# Fitting an Antibody to a DprA Winged Helix Protein

How does an antibody grip a surface where charged and greasy side chains sit side by side? This largely helical site on the DprA winged helix domain-containing protein of Candidatus Wildermuthbacteria mixes glutamates and arginines with leucines and valines. Covering the hydrocarbon means displacing water near the charges too.

Target sequence: MITTVFSLTPSEVQAELMRLLLVLSSEGVQEVPFTQALELLHREVGVPERVLASSQEVSVAALELNRKGLIRYEQGILRIRG

Starting antibody Fv: VH: QVQLVQSGAEVKKPGSSVKVSCKASGGNFSYLRISWVRQAPGQGLEWMGWIKLRYGTTNYAQKFQGRVIITADESSNTAYMELNSLKSEDTAVYYCAKYEYFVNSSSSSSPFSVIDIWGQGTMVTVSS VL: DIVLTQTPLSLPVSLGDQASISCRSSQSLVDSNGNTYLHWYLQKPGQSPKLLIYKVSNRLSGVPDRFSGSGSGTDFTLKISRVEAEDLGVYFCSQTTSSGRLTFGAGTKLELK

In silico complex, binder last:
């Protein structure tokens, strides 16, 4: 019997990434390198025994948020569209 | 722009418990990490522990392990600190404080965090 | 646990004086990546602590340039080039471990002679 805990759907990964970027934006941080966003997402949202989402899953989420016009994701930099 | 608003002052008897609240407001705060720090009258600052609001992960200072319980209600962006078996030496102002995040322009660098925003403090007086 | 020792505990000054506050750590504060997470706070009477300087020498936005931090390893210094009345209060150094645990120095009270 295998139980998956903290497994996120693609839309949940998008929501987690968007929440992180909004927190950073509220602190005046408007541009975030993808690798640092990934590290913060893991460190501040994840639990010790689990990876919240893979680099690839977060990258897909960033691309989807960009397509939706909610963020700009260019050359490895994430920015909340203002 | 984030504000931390704490519950009001309390007077408690020895042996009882106190639970102090800390509500974060302004913007989207589900990702907050909150520390609790206390200060006895005329004394220095003493770290008690932190919580990540999203999933409730905690880390406690050794001195308070077993007496402190830090919890969070993600839906209301509120953290709580409960201190049990109160003694007169627990008389102090209790602060919640939030970690601020700093990113670097270089993609190869690691981001860091530091406490910058503090609640107004909650005086807890323990007297017989 | 890491111990931060501040000296002096009380620093009487006249307005316009230079002030210097020391913080010594029981262990090196340099992490495995070469970063040093030593910070300085000011607590004015009746107020919550306020961050002044992070990572040894970085002034927070809005902090006057008369405040400067320096040091490495285990020895750190906060200097105020010309003390103003608004600078009076208790100064704390603080450090953060890799797990996010904090410690504070005992504080240095900057007060008028």
């Amino acid at each position: 019997m295998i139980t998956t805990v903290f497994s996120l759907t693609p839309s949940e990964v998008q929501a987690e990434l968007m929440r992180l970027l909004l927190v950073l934006s509220s602190e005046g941080v408007q541009e975030v390198p993808f690798t640092q966003a990934l590290e913060l997402l893991h460190r501040e949202v994840g639990v010790p025994e689990r990876v919240l989402a893979s680099s690839q899953e977060v990258s897909v989420a960033a691309l989807e948020l960009n397509r939706k016009g909610l963020i700009r994701y260019e050359q490895g930099i994430l920015r909340i569209r203002g | 722009q984030v504000q931390l608003v704490q519950s009001g002052a309390e007077v408690k008897k020895p042996g009882s418990s106190v639970k102090v609240s800390c509500k974060a407001s302004g913007g989207n705060f589900s990702y907050l990490r909150i520390s609790w720090v206390r200060q006895a009258p005329g004394q220095g600052l003493e770290w008690m522990g932190w919580i990540k609001l999203r999933y409730g992960t905690t880390n406690y200072a050794q001195k308070f392990q077993g007496r402190v319980i830090i919890t969070a209600d993600e839906s209301s962006n509120t953290a709580y600190m409960e201190l049990n078996s109160l003694k007169s030496e627990d008389t102090a102002v209790y602060y919640c404080a939030k970690y601020e995040y700093f990113v670097n322009s270089s993609s190869s660098s690691s981001p860091f965090s530091v406490i910058d925003i503090w609640g107004q403090g909650t005086m807890v007086t323990v007297s017989s | 646990d890491i111990v931060l020792t501040q000296t002096p505990l009380s620093l009487p000054v006249s307005l316009g004086d230079q002030a210097s506050i020391s913080c010594r750590s029981s262990q090196s504060l340099v992490d495995s990546n070469g970063n040093t997470y030593l910070h300085w706070y000011l607590q004015k009477p009746g107020q919550s602590p306020k961050l002044l300087i992070y990572k040894v020498s970085n002034r927070l936005s809005g902090v006057p340039d008369r405040f400067s931090g320096s040091g490495s390893g285990t020895d750190f210094t906060l200097k105020i080039s010309r003390v103003e009345a608004e600078d009076l209060g208790v100064y704390f150094c603080s450090q953060t471990t890799s797990s996010g645990r904090l410690t504070f120095g005992a504080g240095t009270k900057l007060e008028l002679k």

All structures and outcomes here are computed rather than measured, with each binding change reflecting how a structure predictor rates the interface. Antibody residues carry their chain's name, heavy or light, and are numbered sequentially along it. Each mutant is compared with the template, the best design so far.

## Around target Glu27 and Glu16

Heavy Glu100, in CDR-H3, lies against target Glu27, acid beside acid. We need a binder at least as good as the template. Does heavy p.Glu100Ile clear that bar?

Prediction: Yes, and surpasses it. Isoleucine still rests on target Glu27, so relief of charge repulsion is the likely benefit. Elsewhere, heavy Leu32, Arg54 and Thr57 gain packing, while heavy Tyr31 releases target Glu16. This mutant becomes the template.

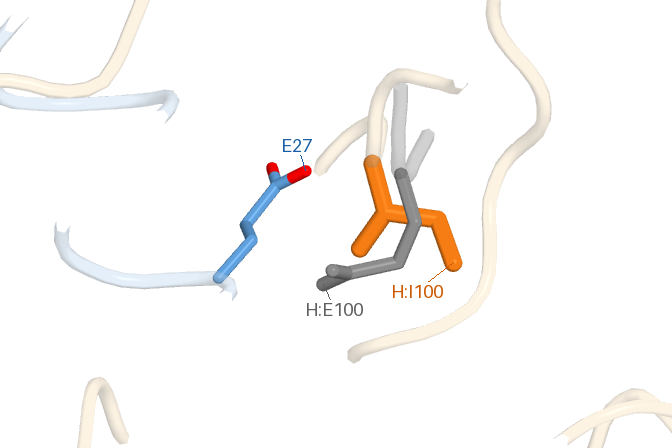
Heavy p.Glu100Ile beside target Glu27, with the old side chain gray, the new one orange and the target blue. Throughout, dashed lines are the polar contacts of just the one model drawn; a bond that most other predictions lack is treated as absent in the text.

Heavy Arg54, in CDR-H2, forms a salt bridge with target Glu16 and touches Val45, but sits near the target's positive Arg19. Is heavy p.Arg54Lys worth synthesizing for tighter binding?

Prediction: Probably not; binding looks unchanged. Lysine keeps the bridge and the packing, and escaping target Arg19 brings no evident gain. Either cation seems to serve, and arginine stays.

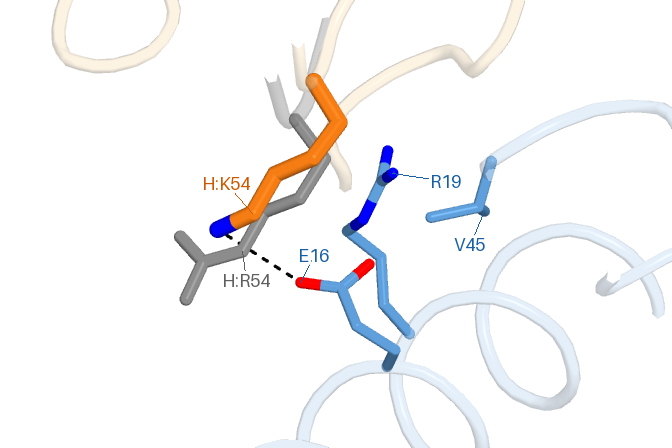
Heavy p.Arg54Lys with target Glu16, Arg19 and Val45.

Heavy Tyr99 only grazes target Glu27. Does heavy p.Tyr99Arg make a stronger binder or a weaker one?

Prediction: Neither; it binds equivalently. Arginine skims target Glu27 and Glu44 without bridging to either, which may be why its charge adds nothing. Tyrosine stays.

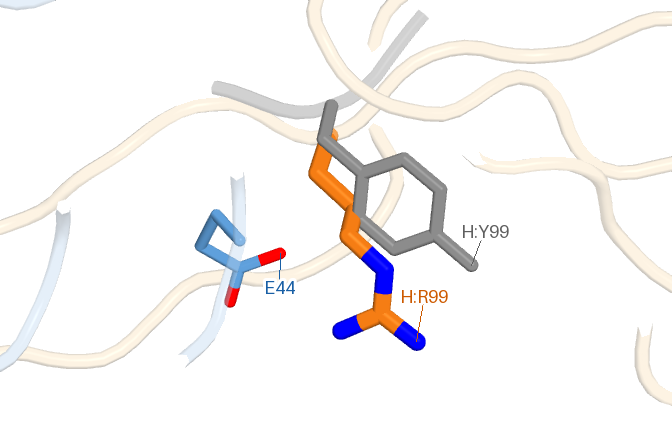
Heavy p.Tyr99Arg with target Glu44.

## The CDR-H2 and CDR-H1 contacts

Near heavy Arg54 and its bridge to target Glu16, heavy Thr57 rests on target Pro48. What is the verdict on heavy p.Arg54Asn with p.Thr57Leu?

Prediction: Detrimental. Both new side chains make only glancing contact, and heavy Tyr55 leaves target Val47. Since lysine is tolerated at heavy position 54, the lost positive charge is a plausible cause, though neither replacement is tested alone.

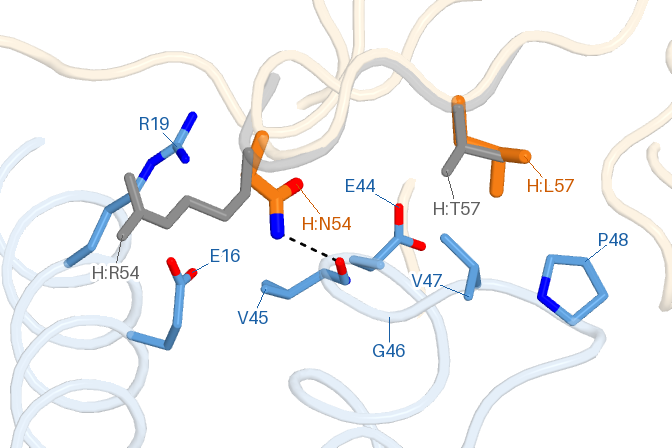
Heavy p.Arg54Asn and p.Thr57Leu with target Glu16, Arg19 and Glu44 through Pro48.

In CDR-H1, heavy Phe29 leans on target Leu22, and heavy Arg33 forms a salt bridge with target Glu44. Is heavy p.Phe29Thr with p.Arg33Pro enhancing, neutral or detrimental?

Prediction: Strongly detrimental. Threonine finds no steady partner, and proline scarcely reaches target Glu44. An aromatic contact and a charge pair vanish together, and either loss could matter. The template stands.

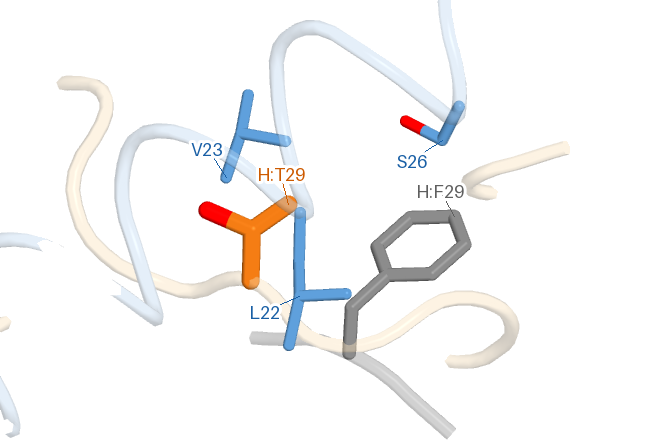
Heavy p.Phe29Thr with target Leu22, Val23 and Ser26.

## Nonpolar side chains of CDR-H3 and CDR-H1

Heavy Val103 nestles among target Leu24, Val29, Val32 and Gln36, while the backbone of heavy Asn104 hydrogen-bonds to that glutamine. Does the mutant with heavy p.Val103Ala and p.Asn104Arg bind more tightly than the template?

Prediction: No; binding is weaker. Arginine preserves the backbone bond, but alanine reaches only target Val32, and heavy Ser106 loses its bond to target Gln36. Poorer coverage of the greasy patch may be responsible, although the arginine could contribute.

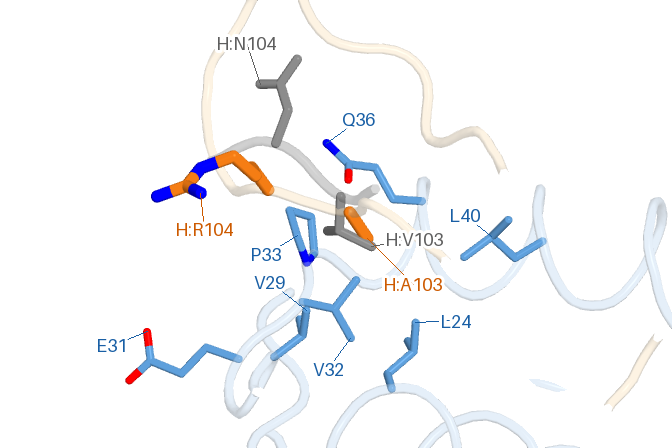
Heavy p.Val103Ala and p.Asn104Arg with target residues including Leu24, Val29, Val32 and Gln36.

Heavy Leu32 lies against target Val23 and Glu44. Is heavy p.Leu32Gln at least as good as the template?

Prediction: No, it falls short. Glutamine holds no steady contact, and new packing by heavy Tyr31 does not compensate. A polar amide probably suits this spot less well than leucine's hydrocarbon.

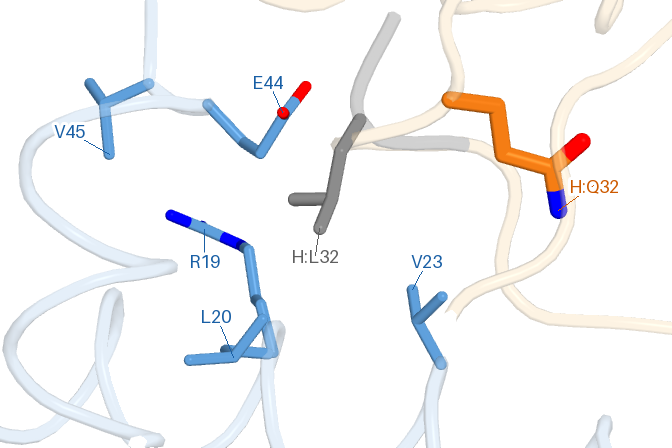
Heavy p.Leu32Gln with target Arg19, Leu20, Val23, Glu44 and Val45.

Heavy Pro111 sits on target Gln36, Glu39 and Leu40, its backbone bonded to target Arg43. Suppose it changes along with that same leucine. Is heavy p.Leu32Val with p.Pro111Tyr worth making for tighter binding?

Prediction: No, it probably binds far worse. The antibody cannot be placed reliably, so there are no new contacts to read. Valine's shorter reach or the loss of proline's compact, rigid ring might spoil the fit.

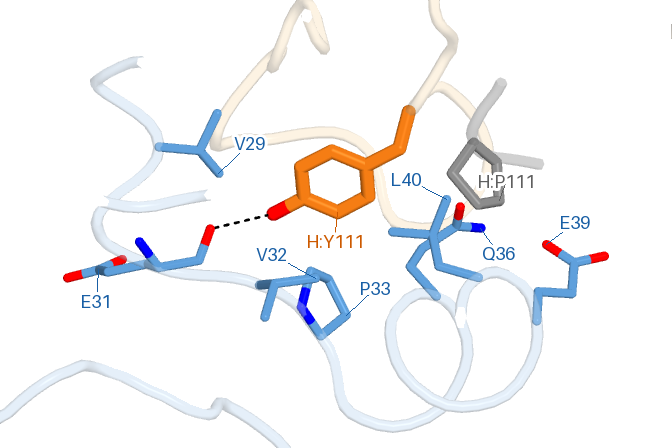
Heavy p.Pro111Tyr with target residues including Gln36, Glu39 and Leu40.

## Polar contacts at target Gln36 and Glu44

Heavy Asn104 holds target Gln36 through its backbone, while heavy Ser108 has no steady partner. Do heavy p.Asn104Ser and p.Ser108Asp together strengthen or weaken binding?

Prediction: Neither. Serine keeps the backbone bond and aspartate stays unengaged, suggesting that these side chains matter little. The template is unchanged.

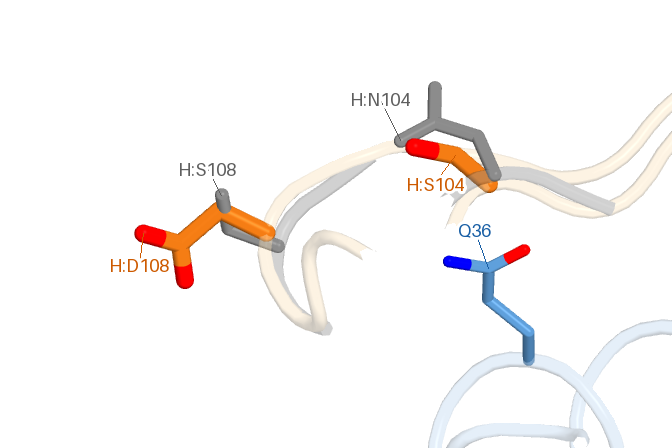
Heavy p.Asn104Ser and p.Ser108Asp with target Gln36.

Return to the salt bridge between heavy Arg33 and target Glu44. What is the verdict on heavy p.Arg33Pro alone?

Prediction: Severely detrimental. No dependable binding arrangement emerges. This replacement is thus enough for a large loss even with heavy Phe29 intact. Proline removes the charge and restricts the backbone, and both may count.

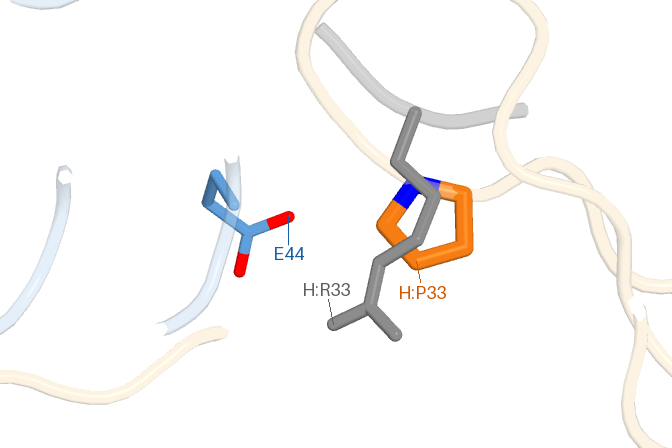
Heavy p.Arg33Pro with target Glu44.

Heavy Leu53 brushes target Arg19, and heavy Ser113 hydrogen-bonds to target Glu44. How should we classify heavy p.Leu53Gln with p.Ser113Leu: enhancing, neutral or detrimental?

Prediction: Neutral. Glutamine gains a hydrogen bond to target Arg19, and heavy Ser110 gains one to target Glu39, but the new leucine forfeits serine's bond. Gains and losses may cancel, and neither replacement is kept.

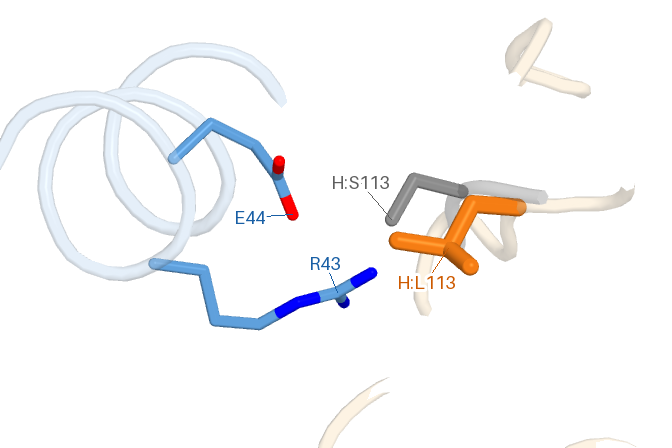
Heavy p.Ser113Leu with target Arg43 and Glu44.

Heavy Arg33 pairs with target Glu44, while heavy Ile100 covers target Glu27. Does heavy p.Arg33Asn with p.Ile100Gly tighten binding?

Prediction: No; binding is weaker. Asparagine offers a hydrogen bond in place of the salt bridge, and glycine hardly meets target Glu27. Lost attraction, lost packing or a looser loop could each contribute.

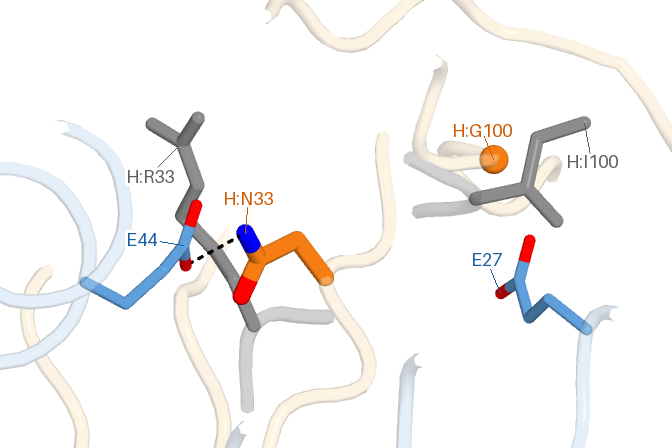
Heavy p.Arg33Asn and p.Ile100Gly with target Glu27 and Glu44.

## Across the target's helices

Heavy Ser30 lightly touches target Arg19 and Val23, and heavy Tyr31 just reaches the same arginine. Does heavy p.Ser30Asp with p.Tyr31Phe at least match the template?

Prediction: Yes, and surpasses it. Aspartate settles against target Arg19, and phenylalanine's backbone hydrogen-bonds to that residue. Charge complementarity may help, though no salt bridge appears, as may a less polar ring. The credit cannot be divided, and both enter the template.

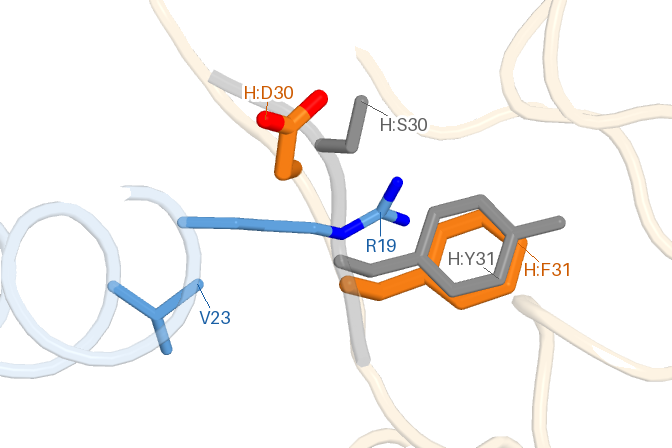
Heavy p.Ser30Asp and p.Tyr31Phe with target Arg19 and Val23.

Heavy Leu32 still meets target Val23 and Glu44, and heavy Pro111 still contacts target Gln36, Glu39, Leu40 and Arg43. Is heavy p.Leu32Gln with p.Pro111Lys worth synthesizing for a tighter grip?

Prediction: No, it probably binds far worse. The modelled complex is too uncertain to interpret. Glutamine alone costs less on the earlier template, which suggests that replacing the proline adds to the harm.

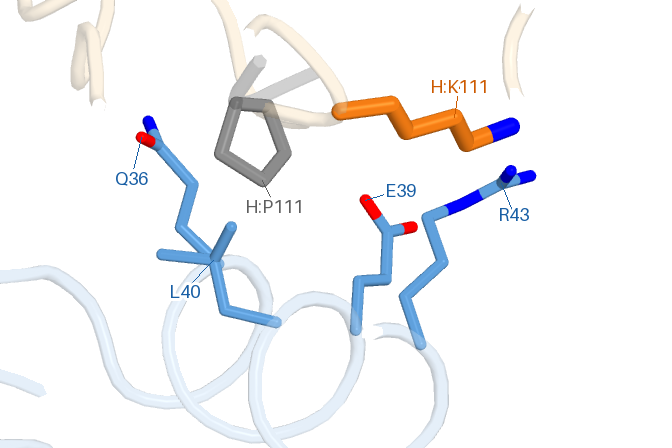
Heavy p.Pro111Lys with target Gln36, Glu39, Leu40 and Arg43.

Heavy Tyr101 lies against target Val23, Leu24, Glu27 and Glu44, hydrogen-bonding to both acids, while the backbone of heavy Ser106 bonds to target Gln36. Does heavy p.Tyr101Arg with p.Ser106Asp give a stronger binder or a weaker one?

Prediction: A stronger binder. Arginine forms salt bridges with target Glu27 and Glu44, keeps the backbone bond to the former, and lies along target Leu24 and Leu40. Aspartate retains serine's backbone bond. Heavy Phe31 trades its hydrogen bond for packing on target Arg19 and Leu20, while heavy Leu32 loses its contacts. The new bridges are the likeliest explanation, though the arginine is not tested alone. Both replacements are kept.

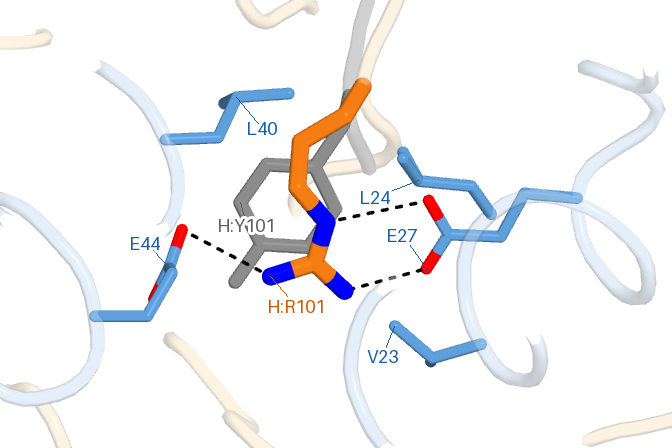
Heavy p.Tyr101Arg with target Val23, Leu24, Glu27, Leu40 and Glu44.

## The whole interface

The best design carries heavy p.Ser30Asp, p.Tyr31Phe, p.Glu100Ile, p.Tyr101Arg and p.Ser106Asp. It is predicted to bind far better than the start, with moderate confidence in the modelled interface.

Final sequence: VH: QVQLVQSGAEVKKPGSSVKVSCKASGGNFDFLRISWVRQAPGQGLEWMGWIKLRYGTTNYAQKFQGRVIITADESSNTAYMELNSLKSEDTAVYYCAKYIRFVNSDSSSSPFSVIDIWGQGTMVTVSS VL: DIVLTQTPLSLPVSLGDQASISCRSSQSLVDSNGNTYLHWYLQKPGQSPKLLIYKVSNRLSGVPDRFSGSGSGTDFTLKISRVEAEDLGVYFCSQTTSSGRLTFGAGTKLELK

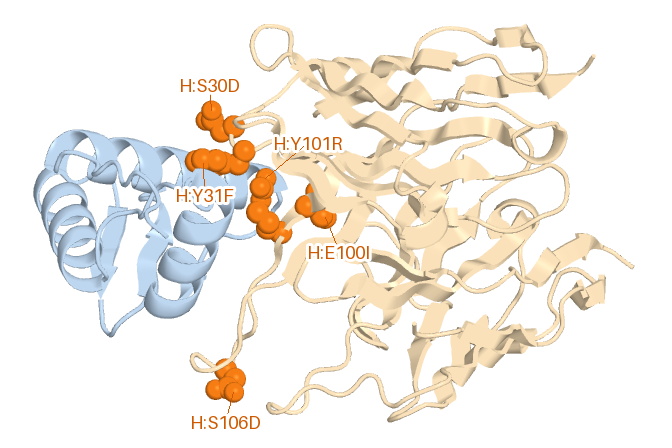
The final complex, with the target pale blue, the antibody pale orange and the changed side chains as orange spheres.

So what does this target want? The modelled contacts come from the heavy chain rather than the light. The predictions favor cations that actually reach the target's acids: heavy Arg101 between target Glu27 and Glu44, and arginine or lysine at heavy position 54 for target Glu16. Heavy Lys98, never varied, also pairs with target Glu27.

They also favor designs with nonpolar packing from heavy Phe31, Ile100, Val103 and Pro111, and with heavy Asp30 beside target Arg19. Heavy positions 104 and 106 hold target Gln36 through the backbone and appear more permissive.

The predictions argue against glutamate at heavy position 100, glutamine at 32 and proline at 33, although the last two positions make no steady contact in the final model. On the weaker evidence of paired replacements, they also discourage shrinking heavy Val103, removing the charge of heavy Arg54 or replacing heavy Pro111.